The nanobody covers a surface built mostly from β-strands on a bacterial YbjN domain-containing protein, where acidic side chains lie alongside hydrophobic ones and loops add polar groups. All structures and effects on binding described here are computed rather than measured, and may be mistaken.

Target sequence: MALIESTRVHRISPLDVVERMAAGNNWPFERAGEDEIGLVVTGRWTNYQVSFTWMNEIETLHLACAFDMKVPEPRLADVQKLIAMINEQMWIGHFDVWTQNGVIMFRHALVLAGGVAASGRQCEAVLATALDSCERYFPAGEA

Starting nanobody: QVQLQESGGGLVQPGGSLRLSCAASGTTFRGNLNGWYRQAPGKERELVASIITILLKDYAESVEGRFTISRDNVKNTLYLQMNSLKPEDTAMYYCRDHNRNSWGQGTQVTVSS

Predicted complex (target, then binder):
Amino acid sequence: MALIESTRVHRISPLDVVERMAAGNNWPFERAGEDEIGLVVTGRWTNYQVSFTWMNEIETLHLACAFDMKVPEPRLADVQKLIAMINEQMWIGHFDVWTQNGVIMFRHALVLAGGVAASGRQCEAVLATALDSCERYFPAGEA
Amino acid sequence: QVQLQESGGGLVQPGGSLRLSCAASGTTFRGNLNGWYRQAPGKERELVASIITILLKDYAESVEGRFTISRDNVKNTLYLQMNSLKPEDTAMYYCRDHNRNSWGQGTQVTVSS
């Protein structure tokens, strides 16, 4: 009698790891299935709206960190130049400004290709880097 | 080429609810700015709601607290849940992908007794 080969599909979702991190730190969060989880994290200057998005097709956990500031259209070009100068100094992540709505956002992608599971420590480190970068370059508003 | 197809509009009584959907092809909603706009007869098209992330949403003052924008990135579909509808919400509703600056054809919402 041949043994039936079972298909092993169970793996820990990267968003489950982020959710446990958020719960363990008592951070409010909202989750959309296996796609996205949003956190509100209190920083030194303001609250940050942090999104972790699981891009299953490329096995990538994407972090976006935004704060409550919108760049008026006349200042977009100057802010883009400032952001380019800031990004030259950064080793992890980058800032951009979304020209359609003036939102400044820190973004970084953690590639988990090859069947790598996200660890809580990795998620904490990426988040800590995002917050540190935001507070370093945009203290109390614009730098 | 980008195609956006709205659905879910219709005739509803004041106080009622509708859920609009916008299915996209040729573009990806995930990680991008998407929005719902509306245009009443004789008026300019206006923003109703926009979304970048699950937490980064904006609403027109006239709909705040009554409408909810959301997005299913797996289905590549944008939604607008409209509750407590008023006659003033009567308009053609359009889905927009800001990244490719693309519009759908619209879906009619009519709120009347």

Numbering is sequential along each chain, with no antibody scheme applied. Each round modifies the parent, the best design so far, which only a better predicted binder replaces.

## Round 1: positions 31 and 58

Changing glycine 31 to leucine and aspartate 58 to arginine is computed to be unfavorable. In the parent, Gly31 of CDR1 grazes target Trp98, and Asp58 of CDR2 forms a salt bridge with target Lys70. The variant cannot be placed reliably. Arginine may repel that lysine, but this round does not separate the substitutions.

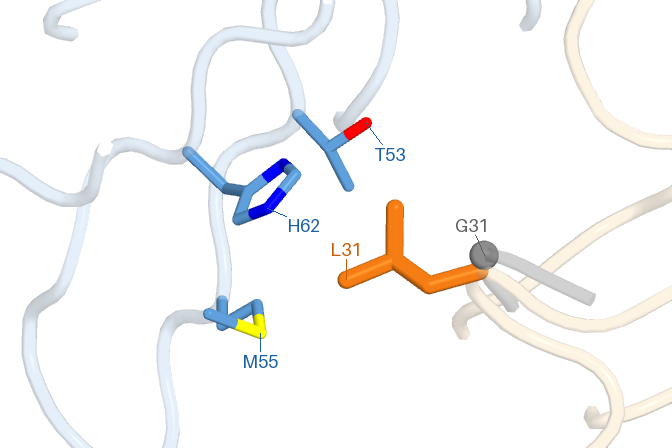
Glycine 31 to leucine, with the old residue gray, the new orange, and target Thr53, Met55 and His62 blue. In every panel, a dashed line is a polar contact in that particular model; the text counts only contacts that most of the models share.

## Round 2: position 30

The substitution of arginine 30 to glutamine in CDR1 leaves predicted binding about the same. Arginine forms salt bridges with target Asp35 and Glu57. Glutamine instead hydrogen-bonds to Asp35 and the backbone of target Trp54, and adds contact with target Met55, which may offset the lost charge.

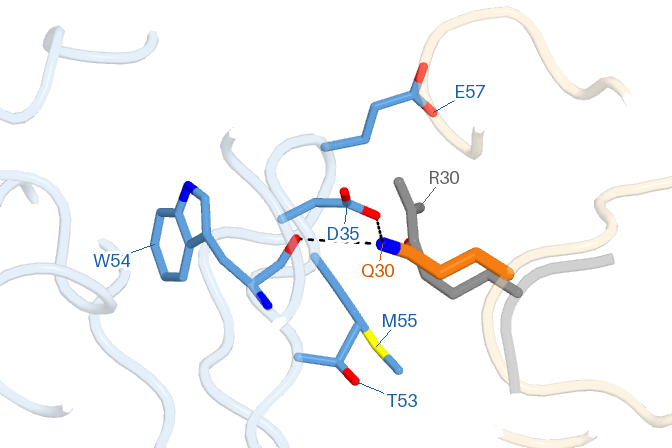
Arginine 30 to glutamine, with target Asp35, Trp54, Met55 and Glu57.

## Round 3: position 33

Changing leucine 33 to glutamine in CDR1 is computed to be neutral. Leucine rests against target Trp98 and Gln100, while glutamine keeps only the tryptophan contact. A hydrophobic side chain appears dispensable here.

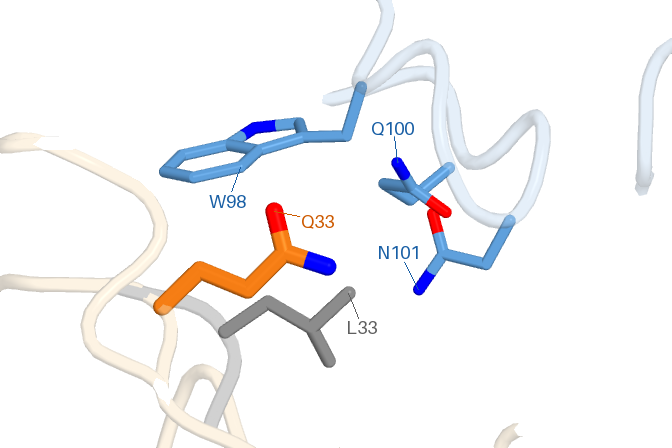
Leucine 33 to glutamine, with target Trp98, Gln100 and Asn101.

## Round 4: position 56

In CDR2, leucine 56 to glutamine gives a comparable predicted binder. Both residues touch target Ala66. Glutamine turns a packing contact with target Gln49 into a hydrogen bond and reaches target Met105, apparently an even trade.

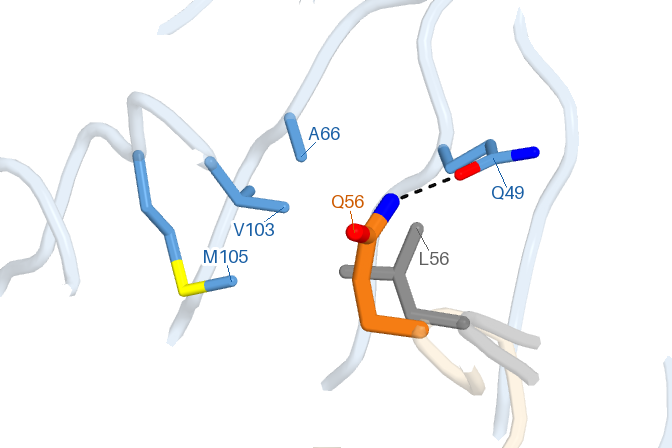
Leucine 56 to glutamine, with target Gln49, Ala66 and Met105.

## Round 5: positions 52 and 54

Together, isoleucine 52 to histidine and isoleucine 54 to valine, both in CDR2, are predicted to leave stability unchanged. His52 retains contact with target Trp98 and Met105 and adds a hydrogen bond to target Asn101. Val54 preserves the backbone hydrogen bond to target Glu36 and picks up target Ala32, while binder Leu56 leaves target Ala66. Opposing effects could be cancelling.

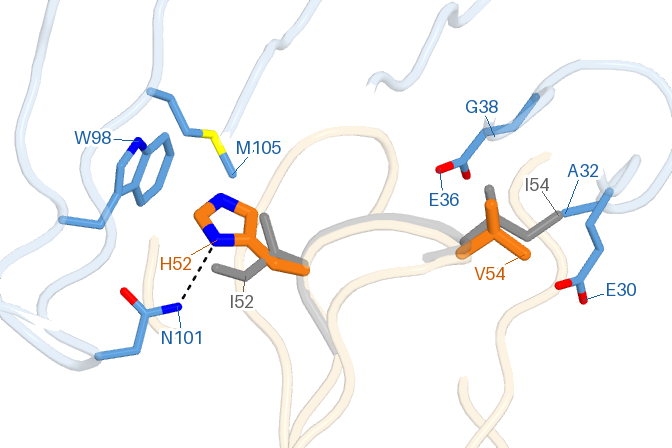
Isoleucine 52 to histidine and isoleucine 54 to valine, with target Ala32, Glu36, Trp98 and Asn101.

## Round 6: position 55

With leucine 55 to glycine in CDR2, the design is expected to bind about as strongly as the parent. Leucine lies across target Gly38, Leu39 and Gln49, whereas glycine only skims the surface. New hydrogen bonds may compensate, from binder Thr53 to target Ser51 and from binder Arg30 to the backbone of target Trp54.

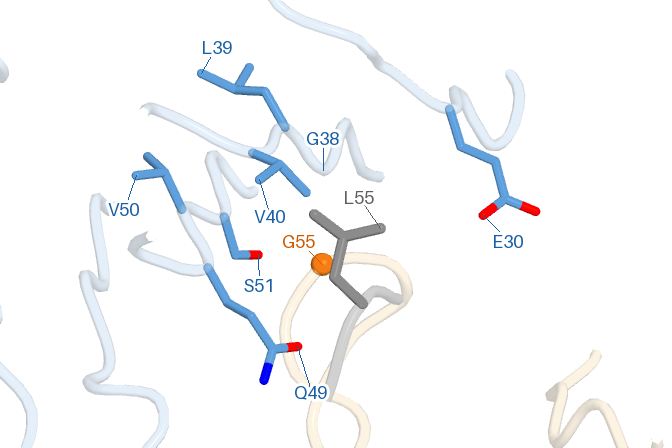
Leucine 55 to glycine, with target Gly38, Leu39, Gln49 and Ser51.

## Round 7: position 31

On its own, glycine 31 to leucine is predicted to stabilize the complex, and this variant becomes the parent. Where glycine offered almost no contact, leucine sits against target Met55 and His62, plausibly burying nonpolar surface. This points to Arg58 as the liability in round 1.

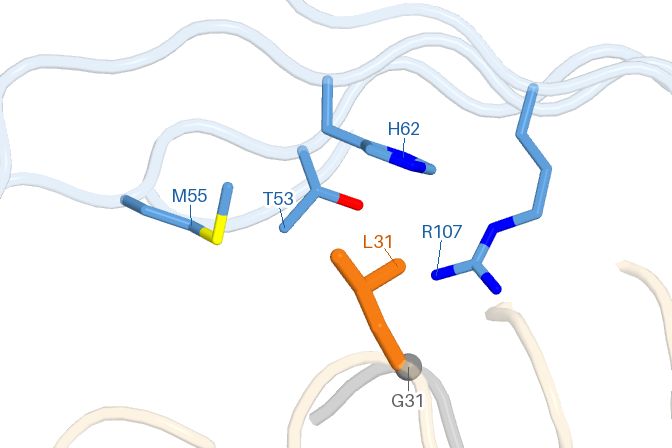
Glycine 31 to leucine, with target Thr53, Met55, His62 and Arg107.

## Round 8: positions 30 and 52

Combining arginine 30 to aspartate with isoleucine 52 to glutamate yields a far poorer predicted binder. No dependable model of the complex emerges. Asp30 would face the acidic target residues Asp35 and Glu57, and Glu52 would put a charge where isoleucine meets target Trp98. Either could be responsible.

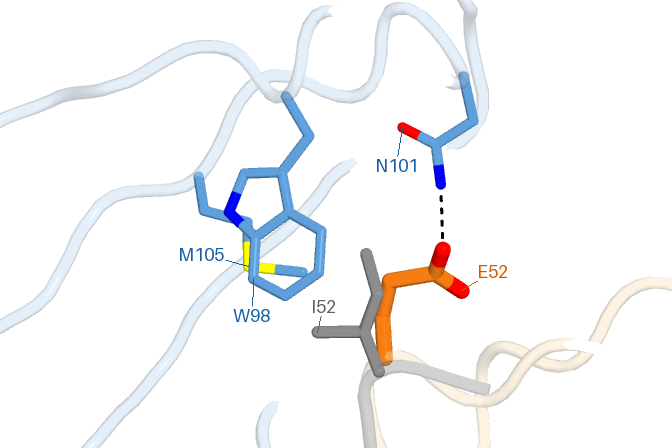
Isoleucine 52 to glutamate, with target Trp98, Asn101 and Met105.

## Round 9: position 53

Changing the binder's threonine 53 to lysine in CDR2 is computed to be highly unfavorable. Threonine fits against target Ser51, and there may be no room for a long, charged replacement. The variant's binding geometry is too uncertain to confirm this.

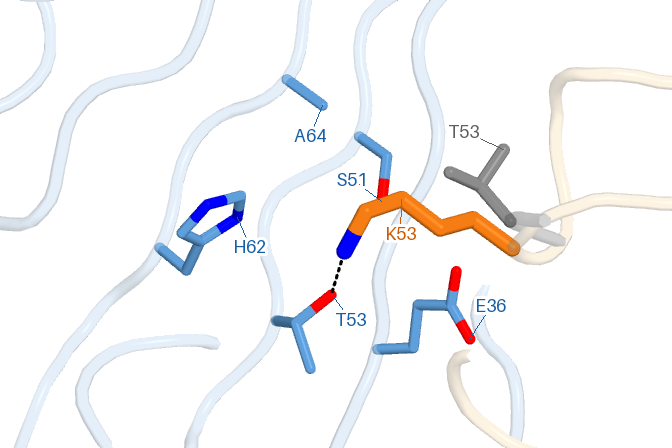
Threonine 53 to lysine, with target Glu36, Ser51, Thr53 and His62.

## Round 10: position 58

After the substitution of aspartate 58 to serine, the nanobody is expected to be a weaker binder. The salt bridge to target Lys70 disappears, serine finds no lasting partner, and binder Leu56 loses contact with target Gln49. As in round 1, removing the carboxylate seems costly.

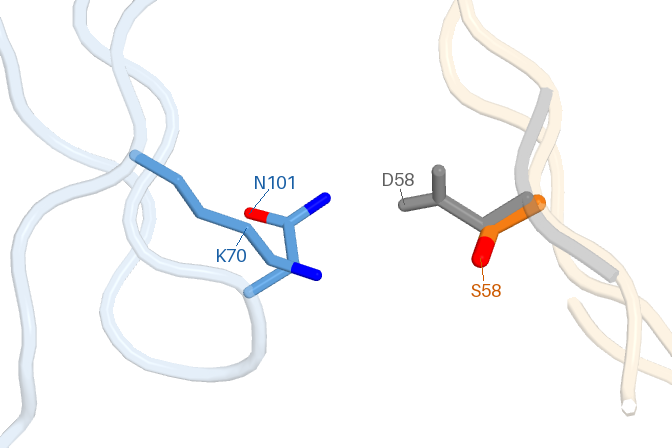
Aspartate 58 to serine, with target Lys70 and Asn101.

## Round 11: positions 30 and 54

Arginine 30 to lysine, paired with isoleucine 54 to asparagine, is predicted to destabilize the complex severely. The variant has no trustworthy placement, so the cause remains open. Lysine keeps the charge but may not span target Asp35 and Glu57 as arginine does, and asparagine may fail to reproduce isoleucine's packing against target Glu30, Arg31 and Glu36.

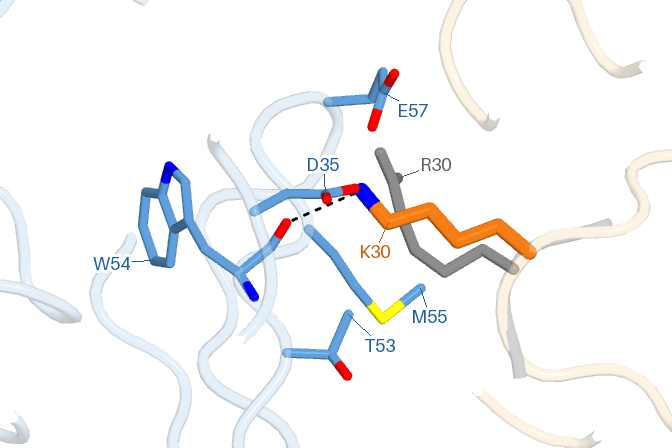
Arginine 30 to lysine, with target Asp35, Met55 and Glu57.

## Round 12: positions 32 and 55

Changing asparagine 32 to histidine and leucine 55 to lysine produces a better predicted binder, and both substitutions are carried forward. Residue 32, in CDR1, only brushes target Trp98 before and after. Lys55 keeps leucine's contacts, reaches target Val40 and forms a salt bridge with target Glu30, although binder Leu31 and Leu56 lose target Met55 and Gln49, respectively. Lysine's aliphatic stem and charged tip seem to suit this patch, but neither substitution is tested alone.

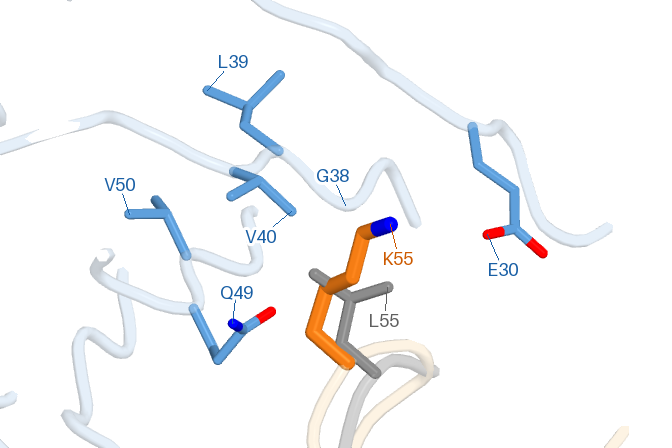
Leucine 55 to lysine, with target Glu30, Gly38, Leu39, Val40 and Gln49.

## Round 13: position 33

The substitution of leucine 33 to asparagine is computed to be favorable and joins the parent. Packing against target Trp98, Gln100 and Asn101 gives way to a hydrogen bond with Gln100. Binder Ser50 also bonds to Gln100, binder Thr53 bonds to target Ser51, and Leu31 regains target Met55. These gains seem to outweigh the losses, which include the bridge from Asp58 to target Lys70. Since glutamine was neutral in an earlier parent, the shorter amide may fit better.

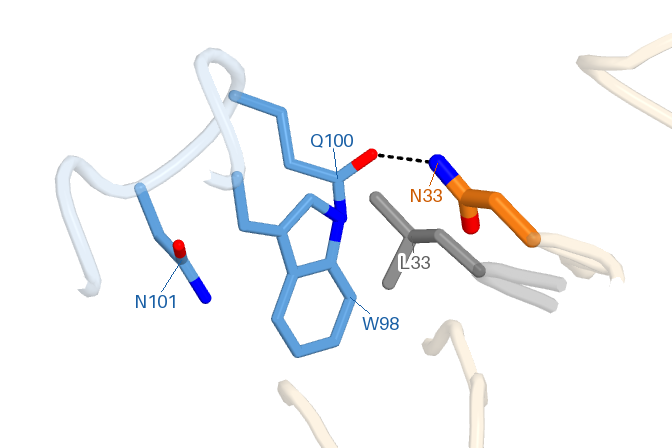
Leucine 33 to asparagine, with target Trp98, Gln100 and Asn101.

## Round 14: position 54

Made alone, isoleucine 54 to valine gives a poorer predicted binder. Valine keeps the same contacts with target Glu30, Ala32 and Glu36, so these do not explain the result. Elsewhere, binder Leu31 loses packing and Ser50 its hydrogen bond, while other contacts return. The neutral outcome in round 5 involved His52 and a different parent.

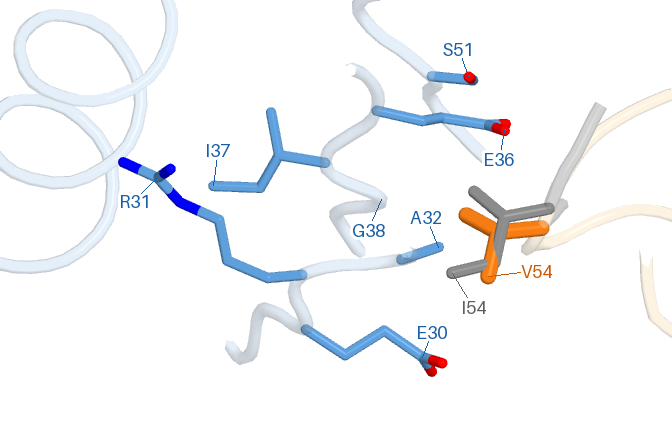
Isoleucine 54 to valine, with target Glu30, Ala32 and Glu36.

## Round 15: position 30

With arginine 30 to glycine, the design is expected to be a much weaker binder. The salt bridges to target Asp35 and Glu57 vanish, along with packing against target Thr53 and Met55. Unlike glutamine in round 2, glycine supplies no replacement contacts, which probably accounts for the difference.

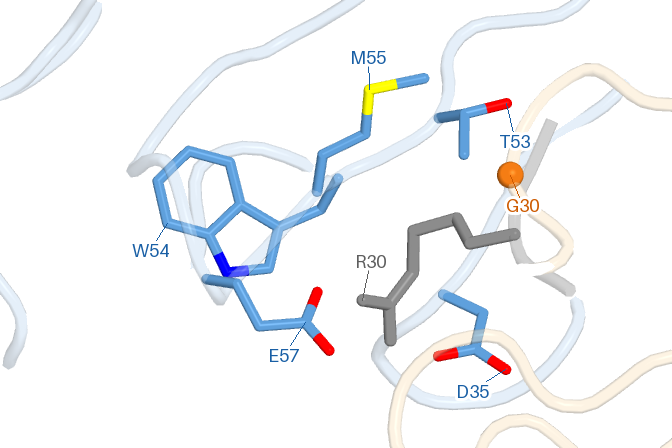
Arginine 30 to glycine, with target Asp35, Thr53, Met55 and Glu57.

## Round 16: position 52

Changing isoleucine 52 to leucine is predicted to destabilize the complex greatly. Isoleucine leans on target Trp98, whereas the leucine variant cannot be positioned with confidence. Shape may matter more than hydrophobicity, but histidine was tolerated in round 5, and the contacts offer no clear explanation.

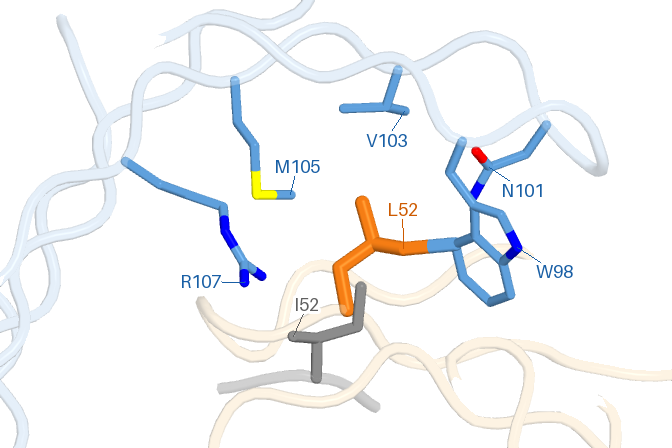
Isoleucine 52 to leucine, with target Trp98, Val103 and Met105.

## The resulting interface

The best design comes from round 13 and is a far better predicted binder than the start, with a confidently modelled interface. It carries glycine 31 to leucine, asparagine 32 to histidine, leucine 33 to asparagine and leucine 55 to lysine.

Final nanobody: QVQLQESGGGLVQPGGSLRLSCAASGTTFRLHNNGWYRQAPGKERELVASIITIKLKDYAESVEGRFTISRDNVKNTLYLQMNSLKPEDTAMYYCRDHNRNSWGQGTQVTVSS

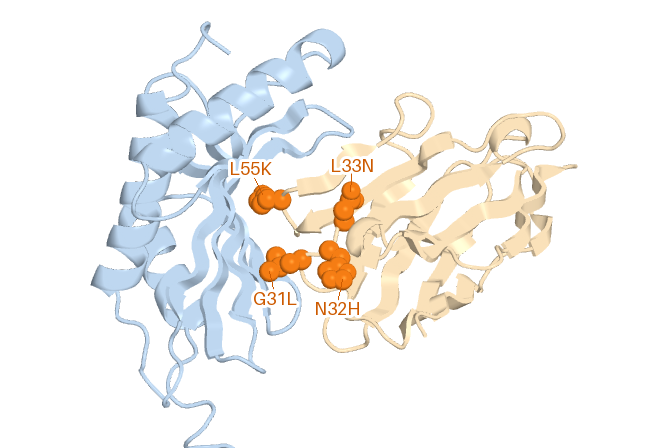
The final complex, with the target pale blue, the binder pale orange and the side chains that differ from the start as orange spheres.

In CDR1, the predictions favor a long polar side chain at position 30, with arginine engaging target Asp35 and Glu57 and glutamine comparable in the starting design. They also favor leucine at 31 against target Met55 and His62, and asparagine at 33 bonding to target Gln100.

In CDR2, they favor isoleucine at 52 on target Trp98, compact threonine at 53 beside target Ser51, and isoleucine at 54 along target Glu30 and Glu36. Lys55 is favored in company with His32, although in the final model it lies against target Glu30 without a salt bridge. Aspartate is preferred at 58, where it ends up hydrogen-bonded to target Asn101.

The predictions argue against glycine at 30, leucine at 52, lysine at 53, valine alone at 54, and serine or probably arginine at 58. They also disfavor pairing Asp30 with Glu52, or Lys30 with Asn54. On this surface, even a conservative exchange of either isoleucine can weaken predicted binding.